A tyrosine in a loop of the target, the regulatory protein RecX from Cytophagales, meets two heavy-chain loops of the antibody Fv varied here. All structures and outcomes below are a model's predictions, plausible but unverified by experiment.

Target: MNKEALKKAANFCAYQERTHHEVKEKLMEVGVYGDDSEEIVVWLIENNYLNEERFAKVFAGSKFRQKHWGRLKIRQELKLRKLSEYCIKAGMAEINDEDYMDTLLKIIDKKAHSLKGENPMMLKQKLVRYALSKGFENDLVWQTVNEILKS

Starting Fv: VH: EVQLVESGGGLVKPGGSLRLSCAASGFTLNDYMMHWVRQTPEKRLEWVATILPGSDITYFPDSVKGRFTISRDNAKNSLYLQMNSLRAEDTAVYYCARFPGGQYDLGGTYDSVWGQGTTVTVSS VL: DIVMTQTPLSLSVTPGQPASISCKSSQRLVGSVIDNPLNWYLQKPGQSPQLLIYYASNRASGVPDRFSGSGSGTDFTLKISRVEAEDVGVYYCMQTREPPVTFGGGTKVEIK

Modelled complex:
């Protein structure tokens, strides 16, 4: 096993959670691929430096709290990063339903205040488009927008 | 109750050696990436050593590589920095530290822990 | 290595007035899980550094909401909406995208 490449990959993993794909790309940068790359990845998994379930949990929690992404966007991004359905389900479980609905309400309400002066039809459409673009579910978005705008 | 306490600093002549200690309480050192960072008299912060969790894998900048070693004693929950062939430019306050993020931070508990520092003066 | 450039070097502020500190990185701070792994520390006189902001914009536990961080890529800003006497000290930015960890040169904040 290439010890220099192992040290680089371990340090890379210790700074942030990584996917298997990211580690393999890092190893290619230093000329390590194929079976040698796979051997290093296995070592990292066995020694808890690399764990895609852990990655999914941190990713989902952080994107929800920091960027206010809805579940649909988070799931899409985890799929693009080639995580298994098992890991994706584990990650999505980090998002509490009550916090989810509170965040949706908050971002729509804040957006509504920034759009003062719009006619009511255009306001509703802009609020829905905004929340959908953040990855929140269509039925929840319409329900929340209608609740905020009833009057 | 998470705490880091450094000790072992002092006055030493160029070419001398010194061993710094860092005692941790409230968490297990072996679970985290741990660092030594020094603050120069000009108040610049410089990283000088890293040890990875669960292993003896270590890293150093070129400025101290071959002169400094970092180690961990899991039974004492303590971190050490052995400094050899000391130079005047090594004069600084030395901190042991844990940075935000990294492995095992599943709950989004992003904190940082620094000790109070121990002063190393390298002077003729 | 990623070079972190901090401006201004020092700042004198009337109590209750805003303050702003800039940090620029020599490379984009694009993270894998977390975008912008850029942290802000305050070192009060006689103390060790304490975390204010992690990952560009998130306040650490117990940090007042008058502190805010923003920015992405290579350009980052720490703002204090109303400077108080306990905010004096030296502010540092620090990147954790990749080893080695590197720091800005520091910004000394004083009350005038």
């Amino acid at each position: 096993m290439n010890k220099e490449a192992l040290k680089k990959a371990a340090n890379f993993c210790a700074y942030q959670e990584r996917t298997h794909h990211e580690v393999k790309e890092k190893l290619m940068e230093v000329g390590v691929y194929g079976d040698d790359s796979e051997e290093i990845v296995v070592w990292l998994i066995e020694n808890n430096y690399l764990n895609e379930e852990r990655f999914a949990k941190v990713f989902a929690g952080s994107k929800f709290r920091q960027k206010h992404w809805g579940r649909l966007k988070i799931r899409q991004e985890l799929k693009l990063r080639k995580l298994s359905e098992y890991c994706i389900k584990a990650g999505m479980a980090e998002i509490n339903d009550e916090d989810y609905m509170d965040t949706l309400l908050k971002i729509i309400d804040k957006k509504a205040h920034s759009l003062k002066g719009e006619n009511p039809m255009m306001l509703k459409q802009k609020l829905v488009r905004y929340a959908l673009s953040k990855g929140f579910e269509n039925d929840l978005v319409w329900q929340t927008v209608n609740e905020i705008l009833k009057s | 109750e998470v705490q880091l306490v450094e000790s072992g600093g002092g006055l030493v002549k160029p070419g001398g050696s010194l061993r710094l200690s860092c005692a941790a309480s409230g968490f297990t050192l072996n679970d985290y990436m741990m660092h030594w960072v020094r603050q120069t008299p000009e108040k610049r912060l410089e990283w000088v050593a890293t040890i990875l969790p669960g292993s003896d894998i270590t890293y150093f900048p070129d400025s101290v590589k071959g002169r400094f070693t970092i180690s961990r004693d899991n039974a004492k929950n303590s971190l050490y920095l052995q400094m050899n062939s000391l130079r005047a430019e090594d004069t600084a306050v030395y901190y042991c530290a844990r940075f935000p993020g990294g492995q095992y931070d599943l709950g989004g508990t992003y904190d940082s822990v620094w000790g109070q520092g121990t002063t190393v003066t390298v002077s003729s | 290595d990623i070079v972190m450039t901090q401006t201004p070097l020092s700042l004198s502020v009337t109590p209750g007035q805003p303050a702003s500190i800039s940090c620029k990185s020599s490379q984009r701070l694009v993270g894998s899980v977390i975008d912008n792994p850029l942290n802000w520390y305050l070192q009060k006189p006689g103390q060790s550094p304490q975390l204010l902001i992690y990952y560009a914009s998130n306040r650490a536990s117990g940090v007042p909401d008058r502190f805010s961080g923003s920015g992405s890529g290579t350009d980052f800003t720490l703002k204090i909406s109303r400077v108080e006497a306990e905010d004096v000290g030296v502010y540092y930015c620090m990147q954790t995208r990749e080893p080695p960890v590197t720091f800005g040169g520091g910004t000394k904040v004083e009350i005038k």

H: and L: mark the binder's heavy and light chains, and unprefixed residues belong to the target. Numbering is sequential along each chain. The baseline is the best design so far, initially the starting Fv.

## Trial 1

After H:p.Pro53Asp, does the Fv bind more or less avidly?

Result: Less avidly, the model predicts. H:Pro53, in CDR-H2, rests against Tyr49 and hydrogen-bonds to it through the backbone. The variant cannot be placed reliably, so its contacts offer no explanation. Proline stays.

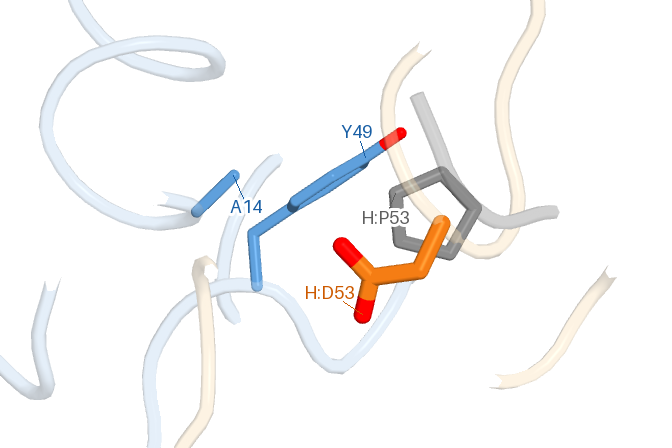
H:p.Pro53Asp is overlaid on the earlier pose, with the old side chain gray, the new one orange, and target Ala14 and Tyr49 blue. These views use one predicted model apiece and draw its polar contacts as dashes; only those that persist from model to model count as bonds in the text.

## Trial 2

What do H:p.Ser55Met and L:p.Thr96Gln do to the strength of the complex?

Result: They are predicted to weaken it. H:Ser55 (CDR-H2) hydrogen-bonds to Tyr49, and L:Thr96 (CDR-L3) lies against Tyr15. Longer side chains might crowd these rings, but the new pose is uncertain and neither mutation is isolated. Both are dropped.

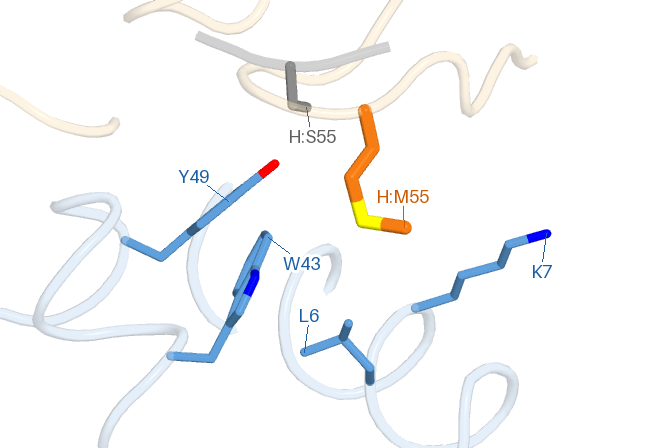
H:p.Ser55Met is shown with Leu6, Lys7, Trp43 and Tyr49.

## Trial 3

Does the L:p.Pro99Gly variant outperform the baseline at binding?

Result: Yes, by a large predicted margin. L:Pro99 (CDR-L3) presses against Asn11 and Tyr15, which glycine only grazes. H:Tyr59 gains a hydrogen bond to the Asn11 backbone, while H:Gln103 loses its bond to the Asn48 backbone. Removing the rigid ring may let neighbouring loops settle better. Glycine is carried forward.

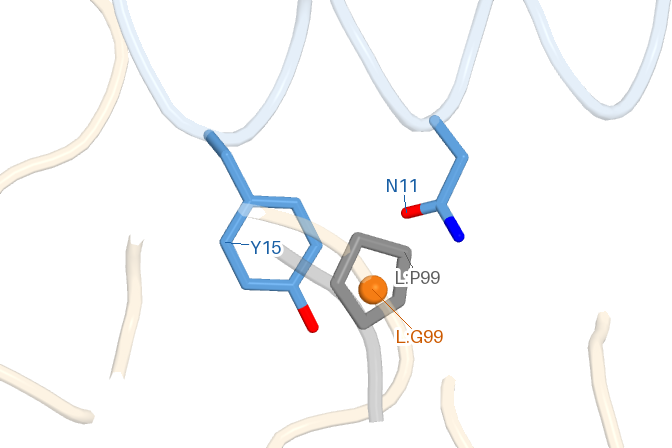
L:p.Pro99Gly is shown with Asn11 and Tyr15.

## Trial 4

Is H:p.Gln103Met with L:p.Gly31Leu an upgrade for binding?

Result: No, it is a large predicted downgrade. In CDR-H3, H:Met103 keeps glutamine's contacts with Ala14 and Tyr49 and adds a backbone hydrogen bond to Ala14. In CDR-L1, L:Leu31 brushes Glu22, whereas glycine brushes Gln16. H:Tyr59 loses its bond to Asn11, but these modest shifts hardly explain the drop. The baseline stands.

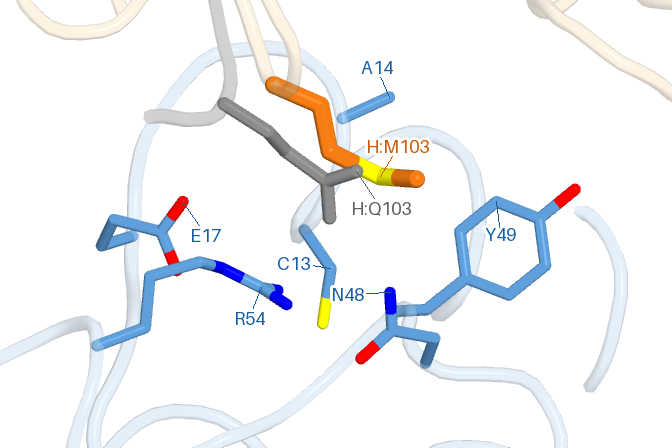
H:p.Gln103Met is shown with residues including Ala14, Asn48 and Tyr49.

## Trial 5

Where does H:p.Tyr104Ala belong: stronger binder, weaker binder or no change?

Result: No change in computed binding. H:Tyr104 (CDR-H3) hydrogen-bonds to Glu17 through its backbone, while alanine makes no lasting contact. Elsewhere, H:Leu106 meets Val58 and H:Tyr110 bonds to Arg65, perhaps offsetting lost links from H:Tyr59 to the Asn11 backbone and from L:Val33 to Phe59. The ring seems dispensable, but the baseline keeps it.

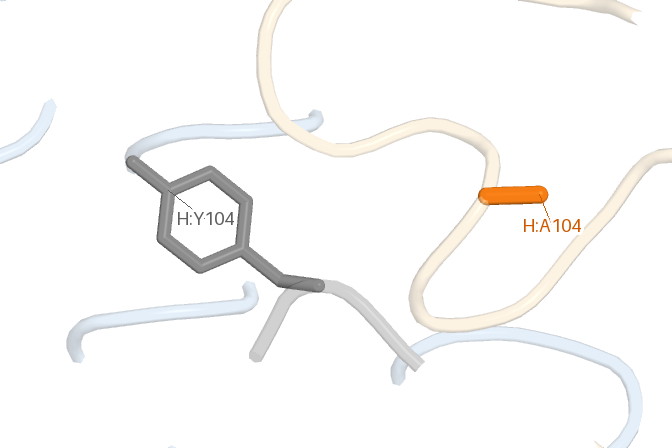
H:p.Tyr104Ala is shown with the old binder laid onto the new pose and no target residue near enough to draw.

## Trial 6

After H:p.Pro53Ala, is binding more or less avid?

Result: Less avid, in the model. Alanine loses the backbone hydrogen bond to Tyr49. H:Ile57 shifts from Lys7 to Tyr49, and H:Thr58 and H:Tyr59 lose their hydrogen bonds to Lys7. Proline, which restricts backbone rotation, may hold CDR-H2 in place in this background. It stays.

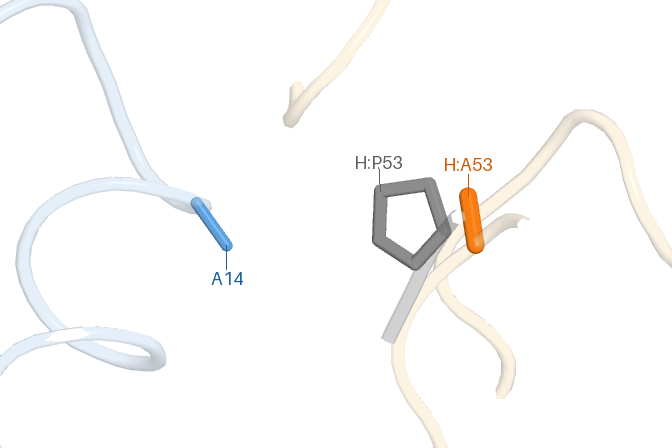
H:p.Pro53Ala is shown with Ala14.

## Trial 7

How do H:p.Asp105Tyr and L:p.Pro37Leu affect the strength of the complex?

Result: They are predicted to strengthen it. L:Leu37 (CDR-L1) settles against Gln16, which proline scarcely reaches. H:Asp105 (CDR-H3) skims Glu17, Asn48 and Arg54, while tyrosine finds no consistent partner here.

Backbone hydrogen bonds also rearrange: L:Arg97 replaces L:Val33 and L:Ile34 at Gln16, and H:Gln103 bonds to Ala14. Leucine's reach or the removal of negative charge near Glu17 could help, but their effects cannot be separated. Both mutations are carried forward.

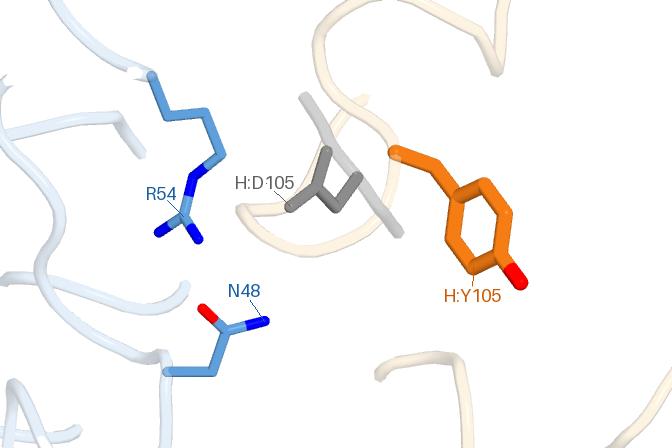
H:p.Asp105Tyr is shown with Asn48 and Arg54.

## Trial 8

Does the variant with H:p.Met33Asn and H:p.Tyr59Asn outperform the baseline?

Result: No, their predicted binding is alike. In CDR-H1, H:Asn33 trades methionine's packing against Ala14 and Tyr15 for a hydrogen bond to the Ala14 backbone. In CDR-H2, H:Tyr59 lies along Lys7 and Asn11 and bonds to their backbones, whereas asparagine simply bonds to Asn11. New polar contacts may compensate for lost packing. Neither mutation is kept.

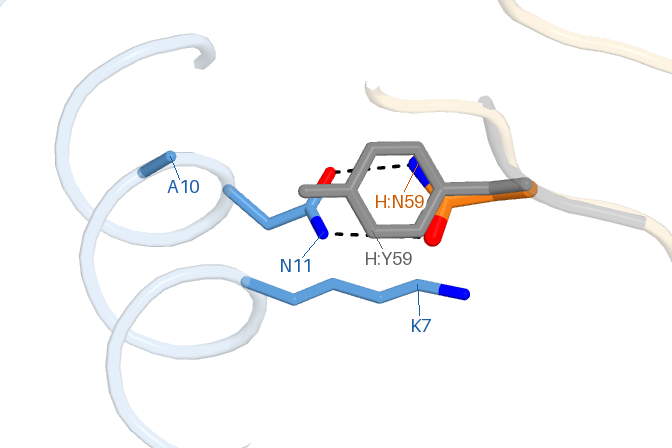
H:p.Tyr59Asn is shown with Lys7, Ala10 and Asn11.

## Trial 9

Is H:p.Tyr59Phe with H:p.Gln103Trp an upgrade for binding?

Result: No, it is a predicted sideways move. Lacking the hydroxyl, H:Phe59 still rests on Lys7 and Asn11 but loses the hydrogen bonds. H:Trp103 gives up glutamine's links to Ala14 and Asn48 and bonds to Arg54 through its backbone. The lost bonds appear nonessential in this combination. The baseline is unchanged.

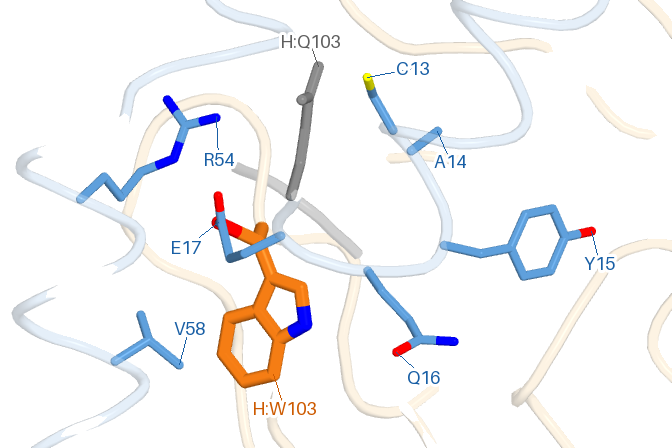
H:p.Gln103Trp is shown with residues including Ala14, Glu17 and Arg54.

## Trial 10

Which bin fits H:p.Ser55Val: stronger binder, weaker binder or no change?

Result: Stronger binder, as modelled. Serine's hydrogen bond to Tyr49 gives way to valine's packing against Trp43 and Tyr49. This aromatic patch probably suits a compact, nonpolar side chain better than a hydroxyl, which water can satisfy equally well. Valine is carried forward.

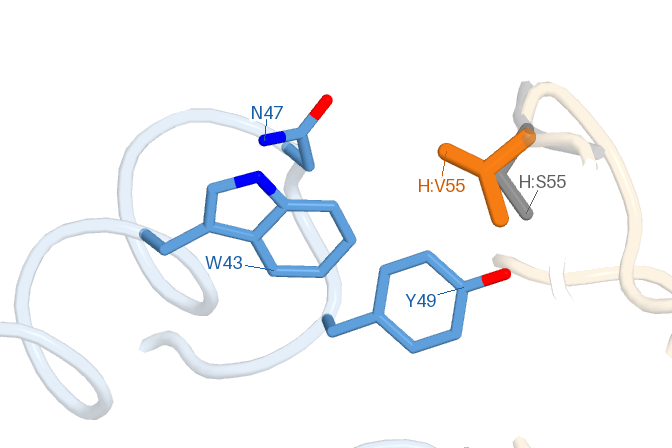
H:p.Ser55Val is shown with Trp43, Asn47 and Tyr49.

## Trial 11

After L:p.Ile34Ala and L:p.Glu98Tyr, does the Fv bind more or less avidly?

Result: Less avidly, by prediction. L:Ile34 (CDR-L1) only grazes Ser62, and L:Glu98 (CDR-L3) Tyr15, as do their replacements. Nearby, CDR-L1 backbone bonds reshuffle, and L:Arg97 loses its bond to Gln16 and approaches Arg18. Repulsion between the arginines, with the neighbouring glutamate gone, may contribute. Both mutations are dropped.

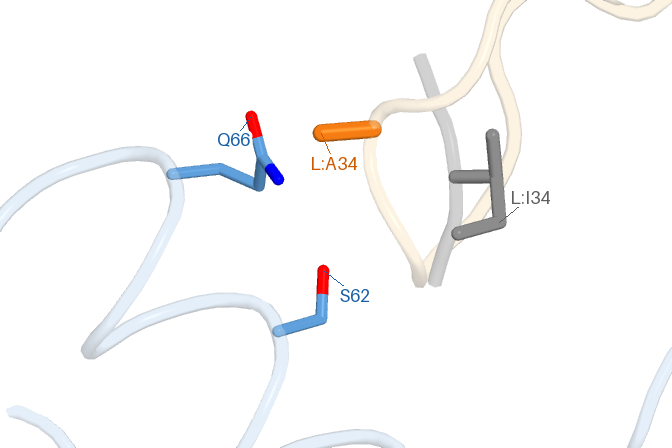
L:p.Ile34Ala is shown with Ser62 and Gln66.

## Trial 12

What do H:p.Val55Phe and L:p.Leu37Gln do to the strength of the complex?

Result: They weaken it in the model. H:Phe55 keeps valine's contacts with Trp43 and Tyr49 and also reaches Asn47. L:Gln37 merely brushes Tyr15 and Gln16, losing leucine's closer fit against Gln16. Either the added bulk or the lost packing could be responsible. The baseline stands.

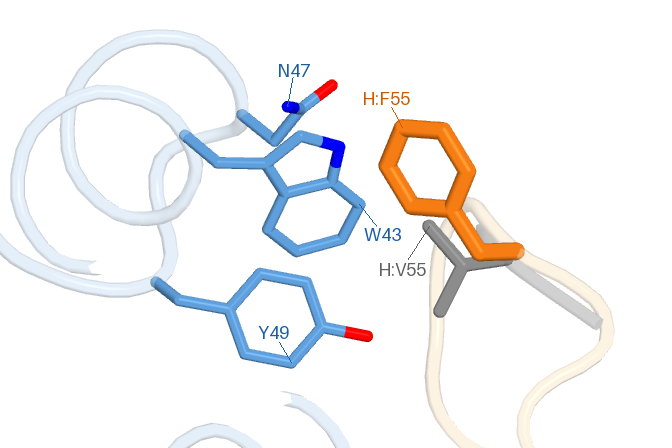
H:p.Val55Phe is shown with Trp43, Asn47 and Tyr49.

## Trial 13

Does H:p.Pro53Ala, made on the current baseline, outperform it?

Result: No, they are predicted to bind alike. Unlike in trial 6, alanine preserves the backbone bond to Tyr49, and the Lys7 contacts survive, although CDR-H3 packing shifts. The loop's placement may therefore matter more than proline itself. The baseline keeps proline.

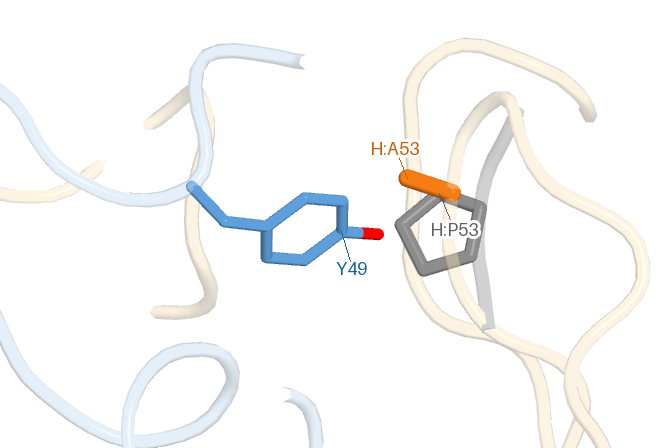
H:p.Pro53Ala is shown with Tyr49.

## Trial 14

Is H:p.Val55Leu with L:p.Val101Ile an upgrade for binding?

Result: No, it is a steep predicted downgrade. Like the valines they replace, H:Leu55 meets Trp43 and Tyr49, and L:Ile101 (CDR-L3) meets Tyr15. H:Leu106 gains contact with Ala14. The contacts do not explain the loss, though either site might be too tight for an extra carbon. Both valines stay.

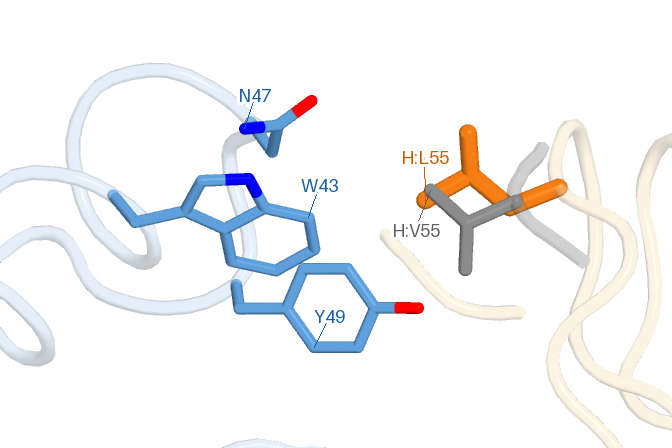
H:p.Val55Leu is shown with Trp43, Asn47 and Tyr49.

## The resulting design

The top-ranked variant combines L:p.Pro99Gly, H:p.Asp105Tyr, L:p.Pro37Leu and H:p.Ser55Val. Its predicted binding is far better than the starting Fv's, and its interface is modelled with confidence, with H:Tyr105 now resting against Arg54.

Final Fv: VH: EVQLVESGGGLVKPGGSLRLSCAASGFTLNDYMMHWVRQTPEKRLEWVATILPGVDITYFPDSVKGRFTISRDNAKNSLYLQMNSLRAEDTAVYYCARFPGGQYYLGGTYDSVWGQGTTVTVSS VL: DIVMTQTPLSLSVTPGQPASISCKSSQRLVGSVIDNLLNWYLQKPGQSPQLLIYYASNRASGVPDRFSGSGSGTDFTLKISRVEAEDVGVYYCMQTREGPVTFGGGTKVEIK

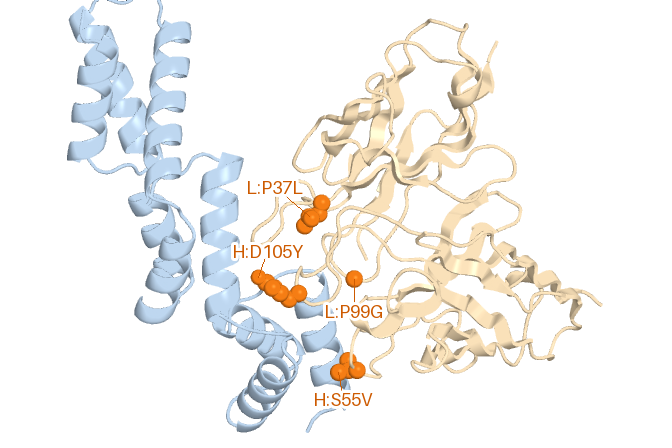
The whole final complex is shown with the target pale blue, the binder pale orange and side chains that differ from the start as orange spheres.

## What RecX wants from a binder

At Trp43 and Tyr49, the predictions favor compact, nonpolar H:Val55, with CDR-H2 placed to hydrogen-bond to Tyr49 and Lys7. Beside Asn11 and Tyr15 they strongly favor L:Gly99 over proline, with small, nonpolar L:Val101 against Tyr15. Leucine at L:37, by Gln16, and tyrosine at H:105, by Arg54, are supported as a pair.

Nonpolar L:Val33 against Phe55, Val58 and Phe59, and acidic L:Asp35 salt-bridged to Lys67, also carry the modelled interface, though neither is varied. H:33, H:59, H:103 and H:104 tolerate some substitutions without benefit.

The predictions discourage aspartate at H:53. They also caution, on paired mutations alone, against side chains larger than valine at H:55 or L:101, and against changes that bring L:Arg97 close to Arg18.